Our target in this talk is a nucleotidyltransferase domain-containing protein from Phaeodactylibacter, and the binder is a small helical protein of 87 residues. No complex here was measured: the structures are predicted, and every verdict on binding is computed from those predictions.

The target chain reads: MVTQQTAIKTAKEFVTAIRAKGFNLNKAIVFGSFVRDEQRQWSDIDLALVADEFIGVGYFDSRFFIDIKISDKKYTPIETHTFPTEYFETGDPFIEEIKKTGIEL
The starting binder reads: MDKKELEKMKESIIEELFKLEEKARKKGDVKLVKFLEIIMLAVESIFYAVLNLGVNIDPEELVKKVLESKNPRKAYEEVVDIILENQ

Predicted starting complex, target first:
Amino acid sequence: MVTQQTAIKTAKEFVTAIRAKGFNLNKAIVFGSFVRDEQRQWSDIDLALVADEFIGVGYFDSRFFIDIKISDKKYTPIETHTFPTEYFETGDPFIEEIKKTGIEL
Amino acid sequence: MDKKELEKMKESIIEELFKLEEKARKKGDVKLVKFLEIIMLAVESIFYAVLNLGVNIDPEELVKKVLESKNPRKAYEEVVDIILENQ
């Protein structure tokens, strides 16, 4: 069963590993629905990642953390959403929802 | 297959998938965009494993499985399993 506490713990471990490589994440925010998921292998953990080095294209931005993401099956449910820092600060309705509802790690 | 050939193969596949994603975005086909993003991540993971981790897997065979899949999330999970089993 994936709980909010488990999702936050897993996301925090993932983010800690990225930062341990020296990659400068300006923000990391867990968001989306944490309504009780039944015990399913495919429950998503929505994770906003904000950095100067990101260009906002997911497959391209993944090069900075793909090694960590594929290193352990516990990270498989993490769905990353990458944003350049400047764009995240400017915002759009999706980003405003993340800021309003998310838990910053 | 050597490193240059593998990189060229990856770039060709990703370029085609990205073109399909751009078309899907223009049509507003959100389901297809999400499908293609997961597929592209699976492809990136396969080539990363071979090129950077030295994992002994056949990237052409795995990519074919990924591209033929009707469940992209399951395809991604299987790619991760295979990479970890062969690391």

In its modelled pose, the starting binder laid helices 1, 2 and 4 against the target. I14 and F18 on helix 1, with M40 and E44 on helix 2, packed around the target's Y59. Further along helix 2, Y48 lay on the target's I66 and D67. Helix 4 brought Y76, E77, I83 and L84 to the stretch from K69 to T76. Charge pairs framed the site: binder K34 with target E79, binder R73 with target D44 and E79, and binder D81 with target K73. Each trial changed two residues of the running best.

The first trial combined S45N and Y48N, both on helix 2. With these in place, the binder was predicted to underperform the running best by a wide margin, so the start stood. Y48 had packed on target I66 and D67, while S45 only grazed I66 and I70. The variant's pose was too uncertain to read new contacts. Probably the small, polar asparagine could not replace tyrosine's broad ring, though the pair was never separated.

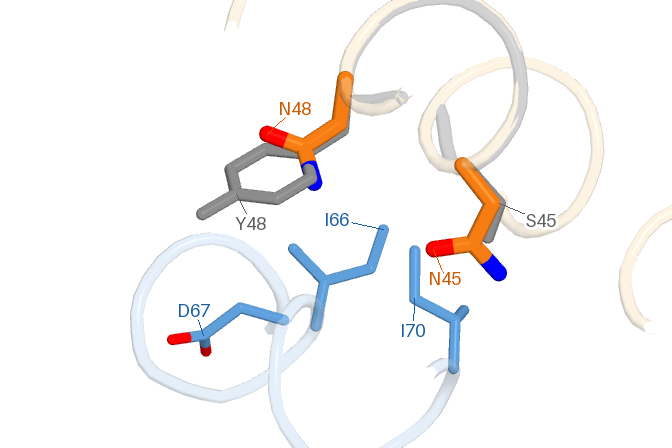
Y48N and S45N laid onto the earlier pose, near target I66, D67 and I70, with old side chains gray, new ones orange and target residues blue. In every panel, a dashed line is a polar contact in that particular model; some don't hold up in repeat predictions, and the text doesn't count them.

Next came E44D on helix 2 with V80G on helix 4. If both were engineered in, the target was expected to find the binder a far looser partner, and they were dropped. E44 had packed on target Y59; V80 had only light contact with I70, K73 and T76. No reliable pose emerged for the variant. One plausible reason is that glycine loosened helix 4, but the shorter acid at 44 may have mattered too.

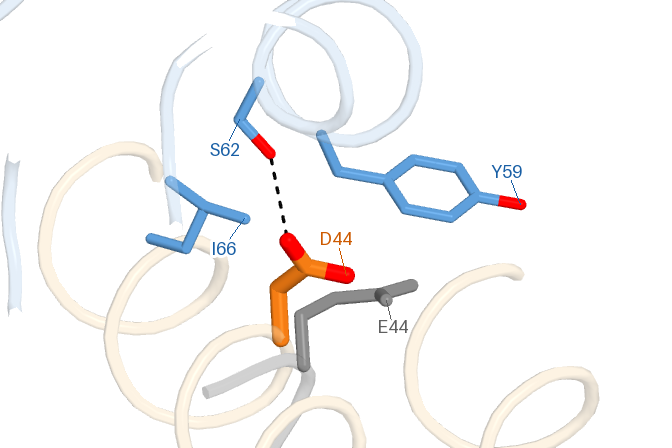
E44D on helix 2, with target Y59, S62 and I66.

The third trial paired E37A on helix 2 with I83L on helix 4. Under these mutations, predicted binding was worse, and the start remained the running best. I83 had packed on target I70, and L83 kept only a light touch there. E37 had brushed G58; A37 instead brushed T80 and H81. The binder's R25 gained a salt bridge with target D92, which evidently did not compensate. The weaker hold on I70 may be part of the cost.

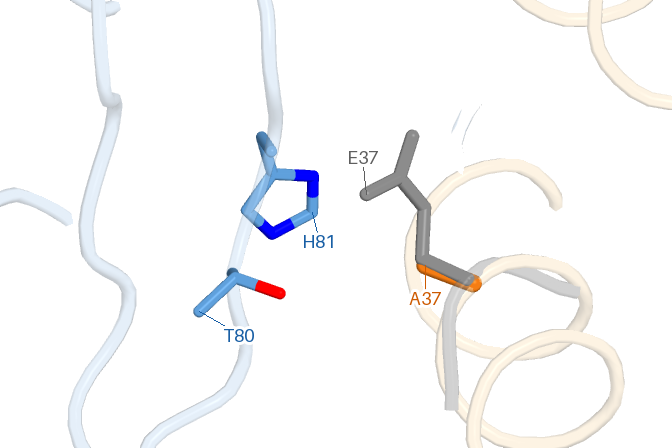
E37A, with the old binder laid onto the new pose, near target T80 and H81.

Then Y48K was tried with Y76W. Tagged with both, the binder was predicted to bind the target much less readily, and neither was kept. Y48 had covered I66 and D67, and Y76, on helix 4, had packed on T76 and hydrogen-bonded to K69. The new pose could not be trusted in detail. Lysine lacks an aromatic face for I66, a likely loss, but the tryptophan may share the blame.

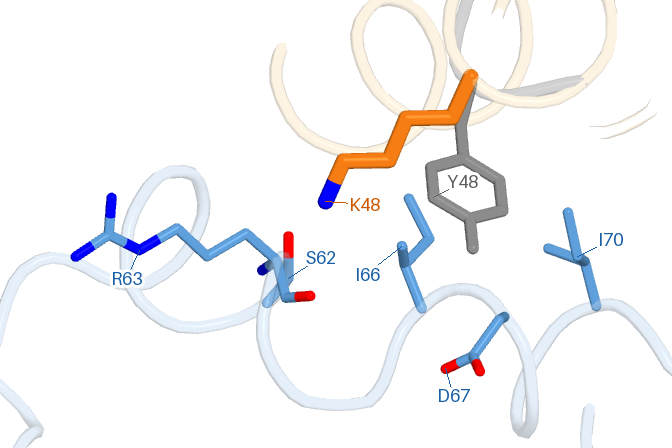
Y48K laid onto the earlier pose, near target S62, R63, I66, D67 and I70.

Trial five put L41E on helix 2 and E77M on helix 4. For this variant, predicted affinity fell relative to the running best, so the mutations were set aside. L41 had sat loosely by target S62 and I66; E41 formed a salt bridge with K69 instead. M77 still packed on T76, as E77 had. So a new charge pair did not guarantee a gain, perhaps because it cost a greasy side chain beside I66.

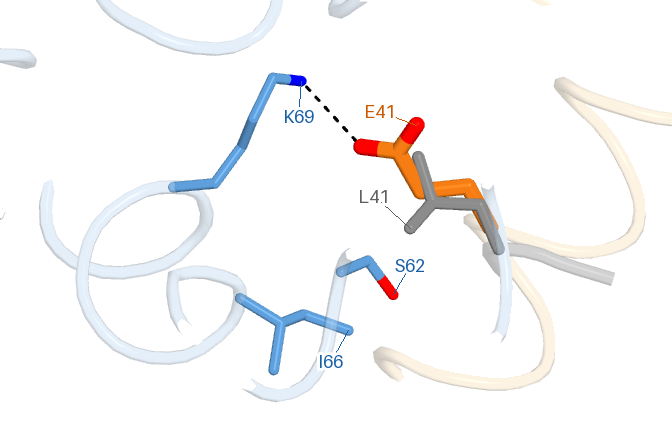
L41E on helix 2, with target S62, I66 and K69.

R73Q and Y76L, both on helix 4, followed. The thing to know about this pair is that it was predicted to weaken the interaction, and the start was retained. R73 gave up its salt bridges with target D44 and E79; Q73 packed on W42 and hydrogen-bonded to the backbone of T76. L76 kept the packing on T76 but lost the hydrogen bond to K69. Nearby, L41 gained packing on I66. Losing charge pairing and a polar contact together is a reasonable explanation.

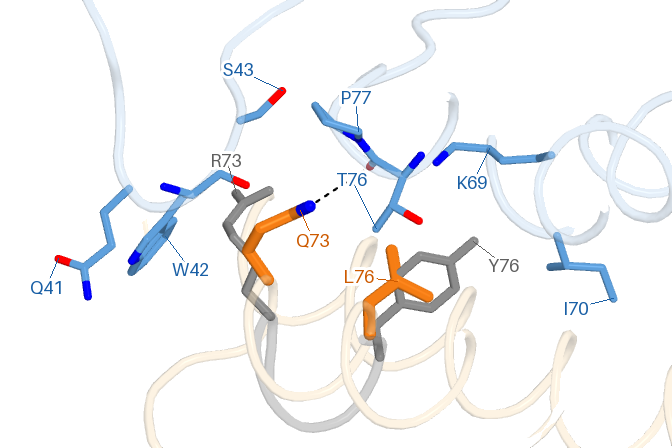
R73Q and Y76L on helix 4, with target Q41, W42, S43, K69, I70, T76 and P77.

Y76L returned in the next trial, now with K34F on helix 2. With both in place, the binder appeared, by prediction, to fall far behind the running best, and the start was kept again. K34 had held target E79 through a salt bridge, which phenylalanine cannot form. The variant had no dependable pose, so its contacts stay unknown. The lost charge pair is a likely contributor, alongside whatever Y76L cost.

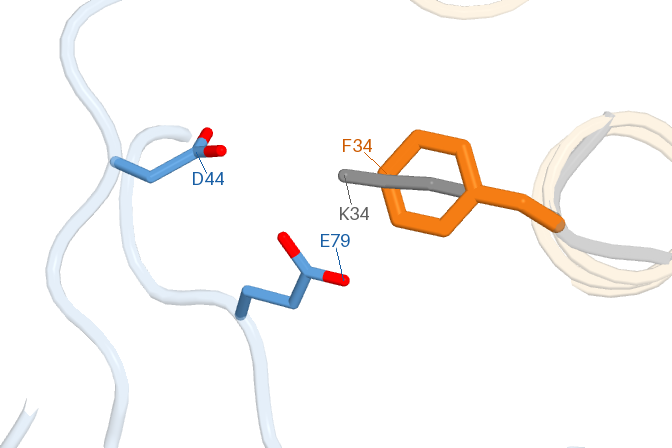
K34F laid onto the earlier pose, near target D44 and E79.

The eighth trial made F18Y on helix 1 and L62T on helix 3. If these were engineered in, the target was expected to find the binder a tighter partner, and the pair became the running best. F18 had packed on target Y59; Y18 packed on both Y59 and V57. Residue 62 had no steady target contact before or after. Helix 2's L41 also gained packing on I66. The wider contact of Y18 may explain the gain, though L62T was not tested alone.

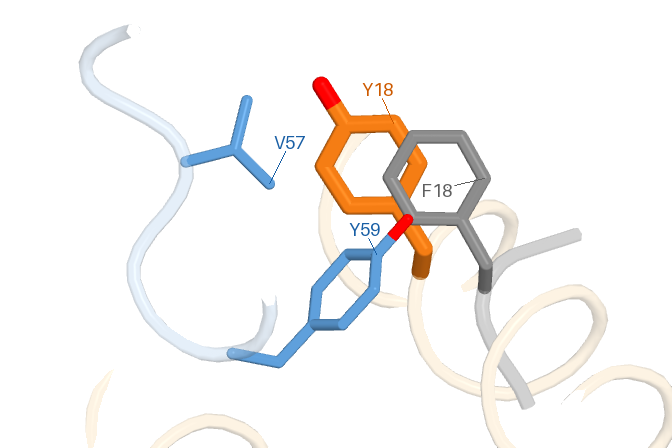
F18Y on helix 1, with target V57 and Y59.

On that new background came M40I and L53G, both on helix 2. Under them, binding was predicted to be much worse, and they were not carried forward. I40 still packed on target Y59, while G53 lost L53's faint contact with I70. New contacts even appeared: K34 with D46, I38 with E79, and E44 with S62. The contacts therefore do not explain the drop; a helix made more flexible by glycine is one possibility.

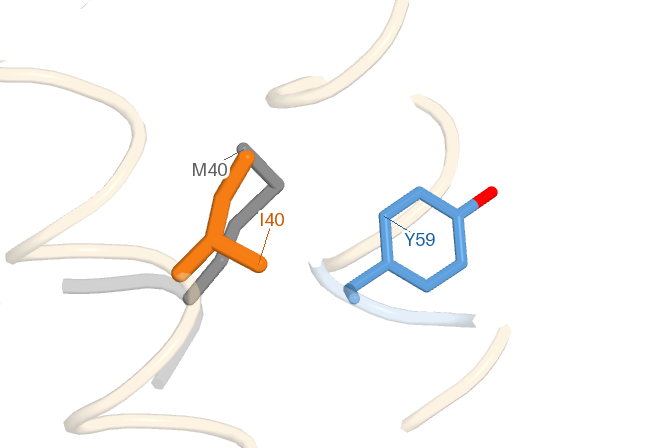
M40I on helix 2, with target Y59.

Trial ten joined Y18A on helix 1 to V80G on helix 4. Tagged with both, the binder was predicted to bind far less readily, leaving the running best unchanged. Y18 had packed on V57 and Y59, and alanine is too small to cover both. V80 had again made only light contacts. The pose was unreliable, and V80G had now accompanied two large drops, so the alanine cannot take all the blame.

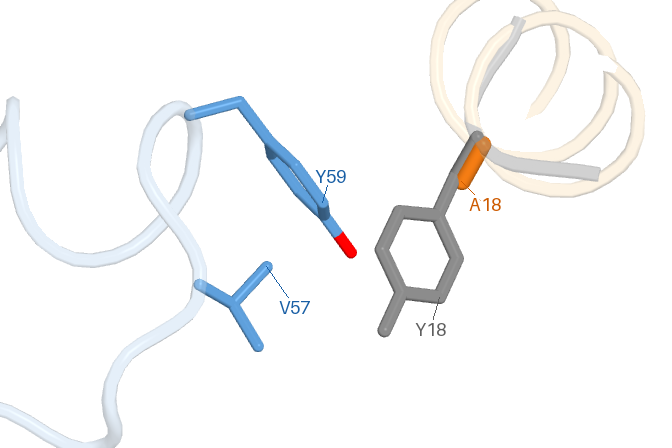
Y18A laid onto the earlier pose, near target V57 and Y59.

Helix 2 then received E37K and E44L. For this variant, predicted affinity rose, and both mutations joined the running best. E37 had barely reached target G58, and K37 made no steady contact. At 44, leucine replaced glutamate and still packed on Y59. An oily side chain probably suits that aromatic neighbor better than a charged one, although E37K may also have helped.

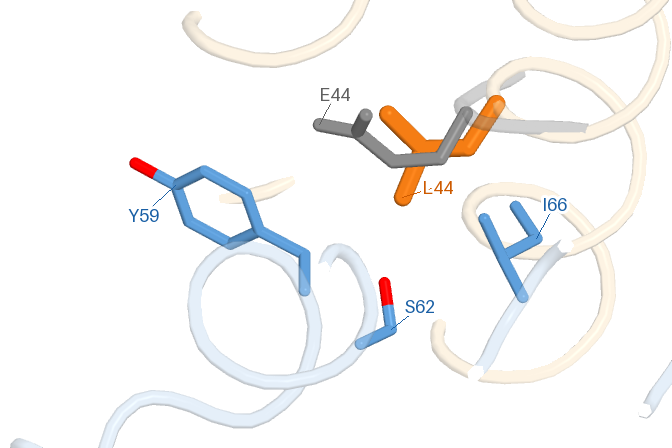
E44L on helix 2, with target Y59, S62 and I66.

I83F and L84M, neighbors on helix 4, came next. The thing to know about them is that together they were predicted to weaken the interaction severely, so they were rejected. F83 kept target I70 and added S71; M84 kept D72 but lost S71. Y76 lost its hydrogen bond to K69, while L41 picked up packing on K69. The bulkier ring may have disturbed its surroundings, but these modest shifts do not fully account for so large a fall.

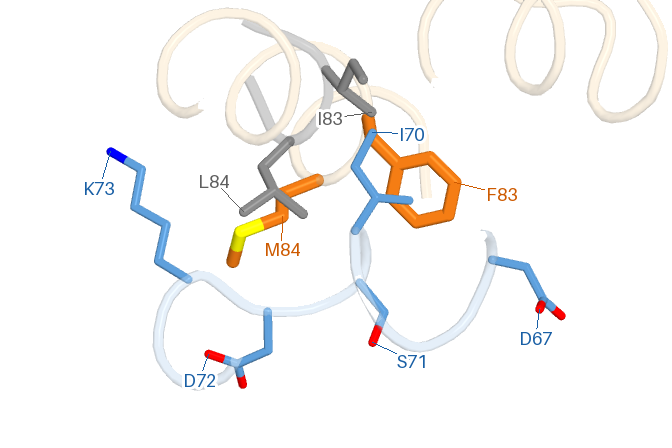
L84M and I83F on helix 4, with target D67, I70, S71, D72 and K73.

Y48K reappeared, this time with R73F on helix 4. With both in place, the binder was predicted to trail the running best badly, and it was passed over. Y48 had by now packed on I66, D67 and I70; K48 kept the first two but lost I70. F73 packed on W42 in place of R73's salt bridge with D44, and I83 also came off I70. Less nonpolar cover around I70 is a likely part of the loss.

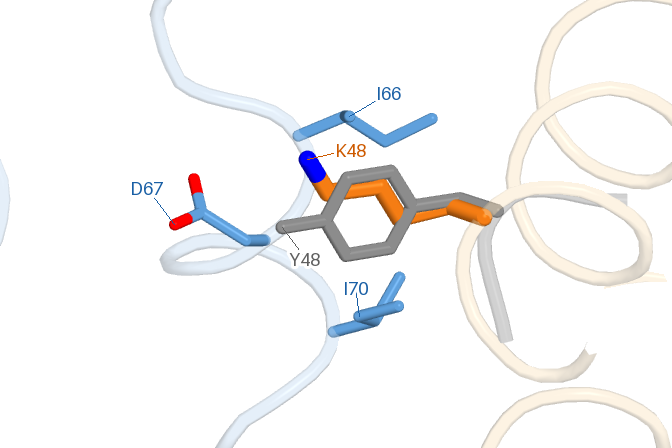
Y48K on helix 2, with target I66, D67 and I70.

Trial fourteen changed helix 1 with K10E and I14L. If both were engineered in, the target was expected to find a tighter partner, and they were adopted. K10 had no steady contact, whereas E10 formed a salt bridge with target R63. L14 went on packing against Y59, as I14 had. L44 moved from Y59 onto S62, R63 and I66. Placing a negative charge beside R63 is the simplest explanation, though I14L came with it.

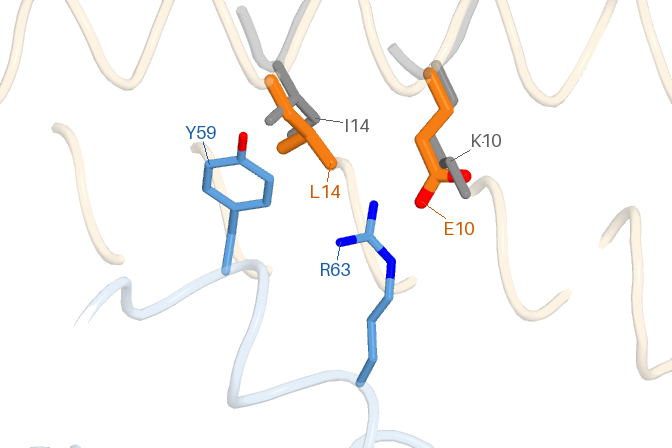
I14L and K10E on helix 1, with target Y59 and R63.

L14M on helix 1 and M40F on helix 2 were tested together next. Under these, predicted binding was worse, and the running best held. Both new side chains still packed on Y59, yet Y18 lost its packing on V57 and Y59, and Y48 lost I70. Perhaps the larger ring at 40 crowded its neighbors; the trial cannot say which mutation did so.

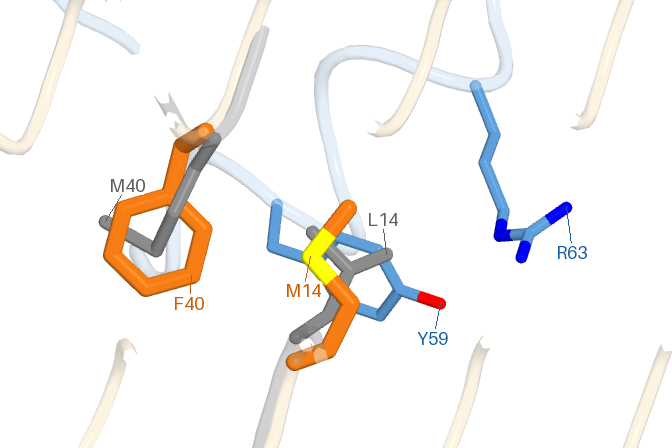
L14M and M40F, with target Y59 and R63.

Then came N71F, in a loop, and R73Y, on helix 4. Tagged with both, the binder was predicted to bind about as before, so the running best was not replaced. F71 only grazed target Q41. Y73 gave up the salt bridge with D44 but packed on W42, S43, T76 and P77. That broad contact may have offset the lost charge pair.

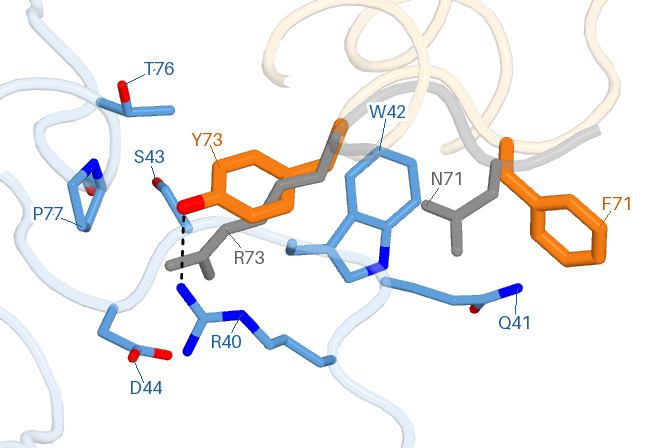
R73Y and N71F, with target R40, Q41, W42, S43, D44, T76 and P77.

The next trial placed E15W and Y18H on helix 1. For this variant, predicted affinity stayed about level, and the mutations were not carried forward. W15 touched Y59 as lightly as E15 had. H18 kept Y59 but lost V57, while E11 gained a hydrogen bond to Y59 and K37 a salt bridge with E79. Histidine is still aromatic, and the new polar contacts may have balanced the lost packing.

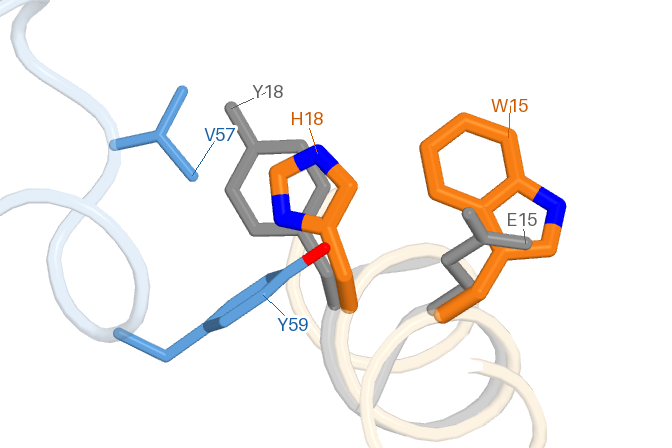
Y18H and E15W on helix 1, with target V57 and Y59.

Trial eighteen brought K34N and S45M to helix 2. The thing to know about this pair is that it was predicted to weaken the interaction, so the running best stayed. N34 lost the salt bridge with E79 and found no steady replacement. M45 packed on I66 and I70, which S45 had only brushed, but L41, E77 and D81 lost packing on I66, T76 and K73. The extra bulk at 45 apparently did not make up for the rest.

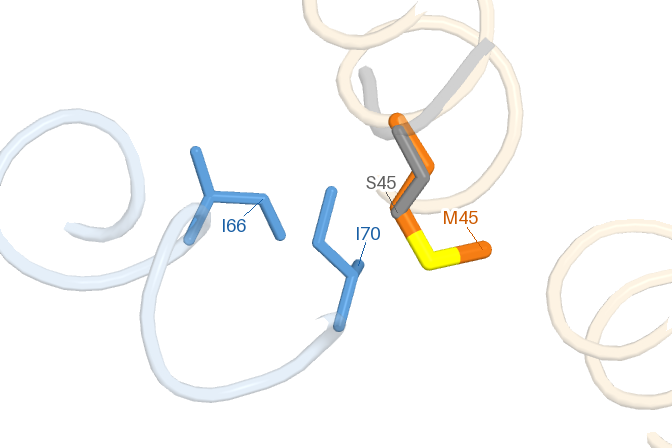
S45M on helix 2, with target I66 and I70.

That left the design from trial fourteen as the overall best, predicted to bind far better than the start. It carried K10E, I14L, F18Y, E37K, E44L and L62T.

The final binder reads: MDKKELEKMEESILEELYKLEEKARKKGDVKLVKFLKIIMLAVLSIFYAVLNLGVNIDPEETVKKVLESKNPRKAYEEVVDIILENQ

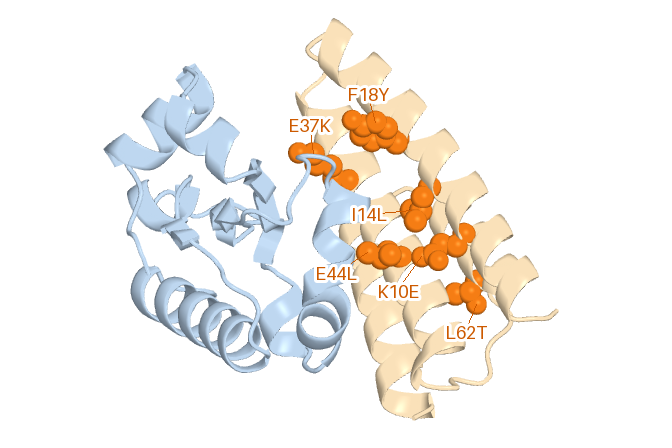
The whole final complex, with the target pale blue, the binder pale orange, and side chains that differ from the start as orange spheres.

So what did this target want? Around its Y59, the predictions favored nonpolar or aromatic side chains: leucine at 14, tyrosine at 18 and methionine at 40, with histidine at 18 also tolerated. Beside I66 and I70, they favored leucine at 41 and 44, tyrosine at 48, and isoleucine at 83. Both Y48K trials and the Y48N trial fell far back, always with a partner mutation, so tyrosine there is the safer choice.

For charge, they favored a glutamate at 10 facing R63, a lysine at 34 facing E79, and an aspartate at 81 facing K73. Arginine at 73 paired with D44, but tyrosine was an even trade in its one trial; glutamine and phenylalanine appeared only in losing pairs. Tyrosine at 76 also looked worth keeping, since leucine and tryptophan came only with losses.

What the predictions advised against was glycine at 53 or 80, extra bulk at 83, and giving up nonpolar cover near I66 for a new charge. Because mutations always came in pairs, these remain leanings to test, not settled rules.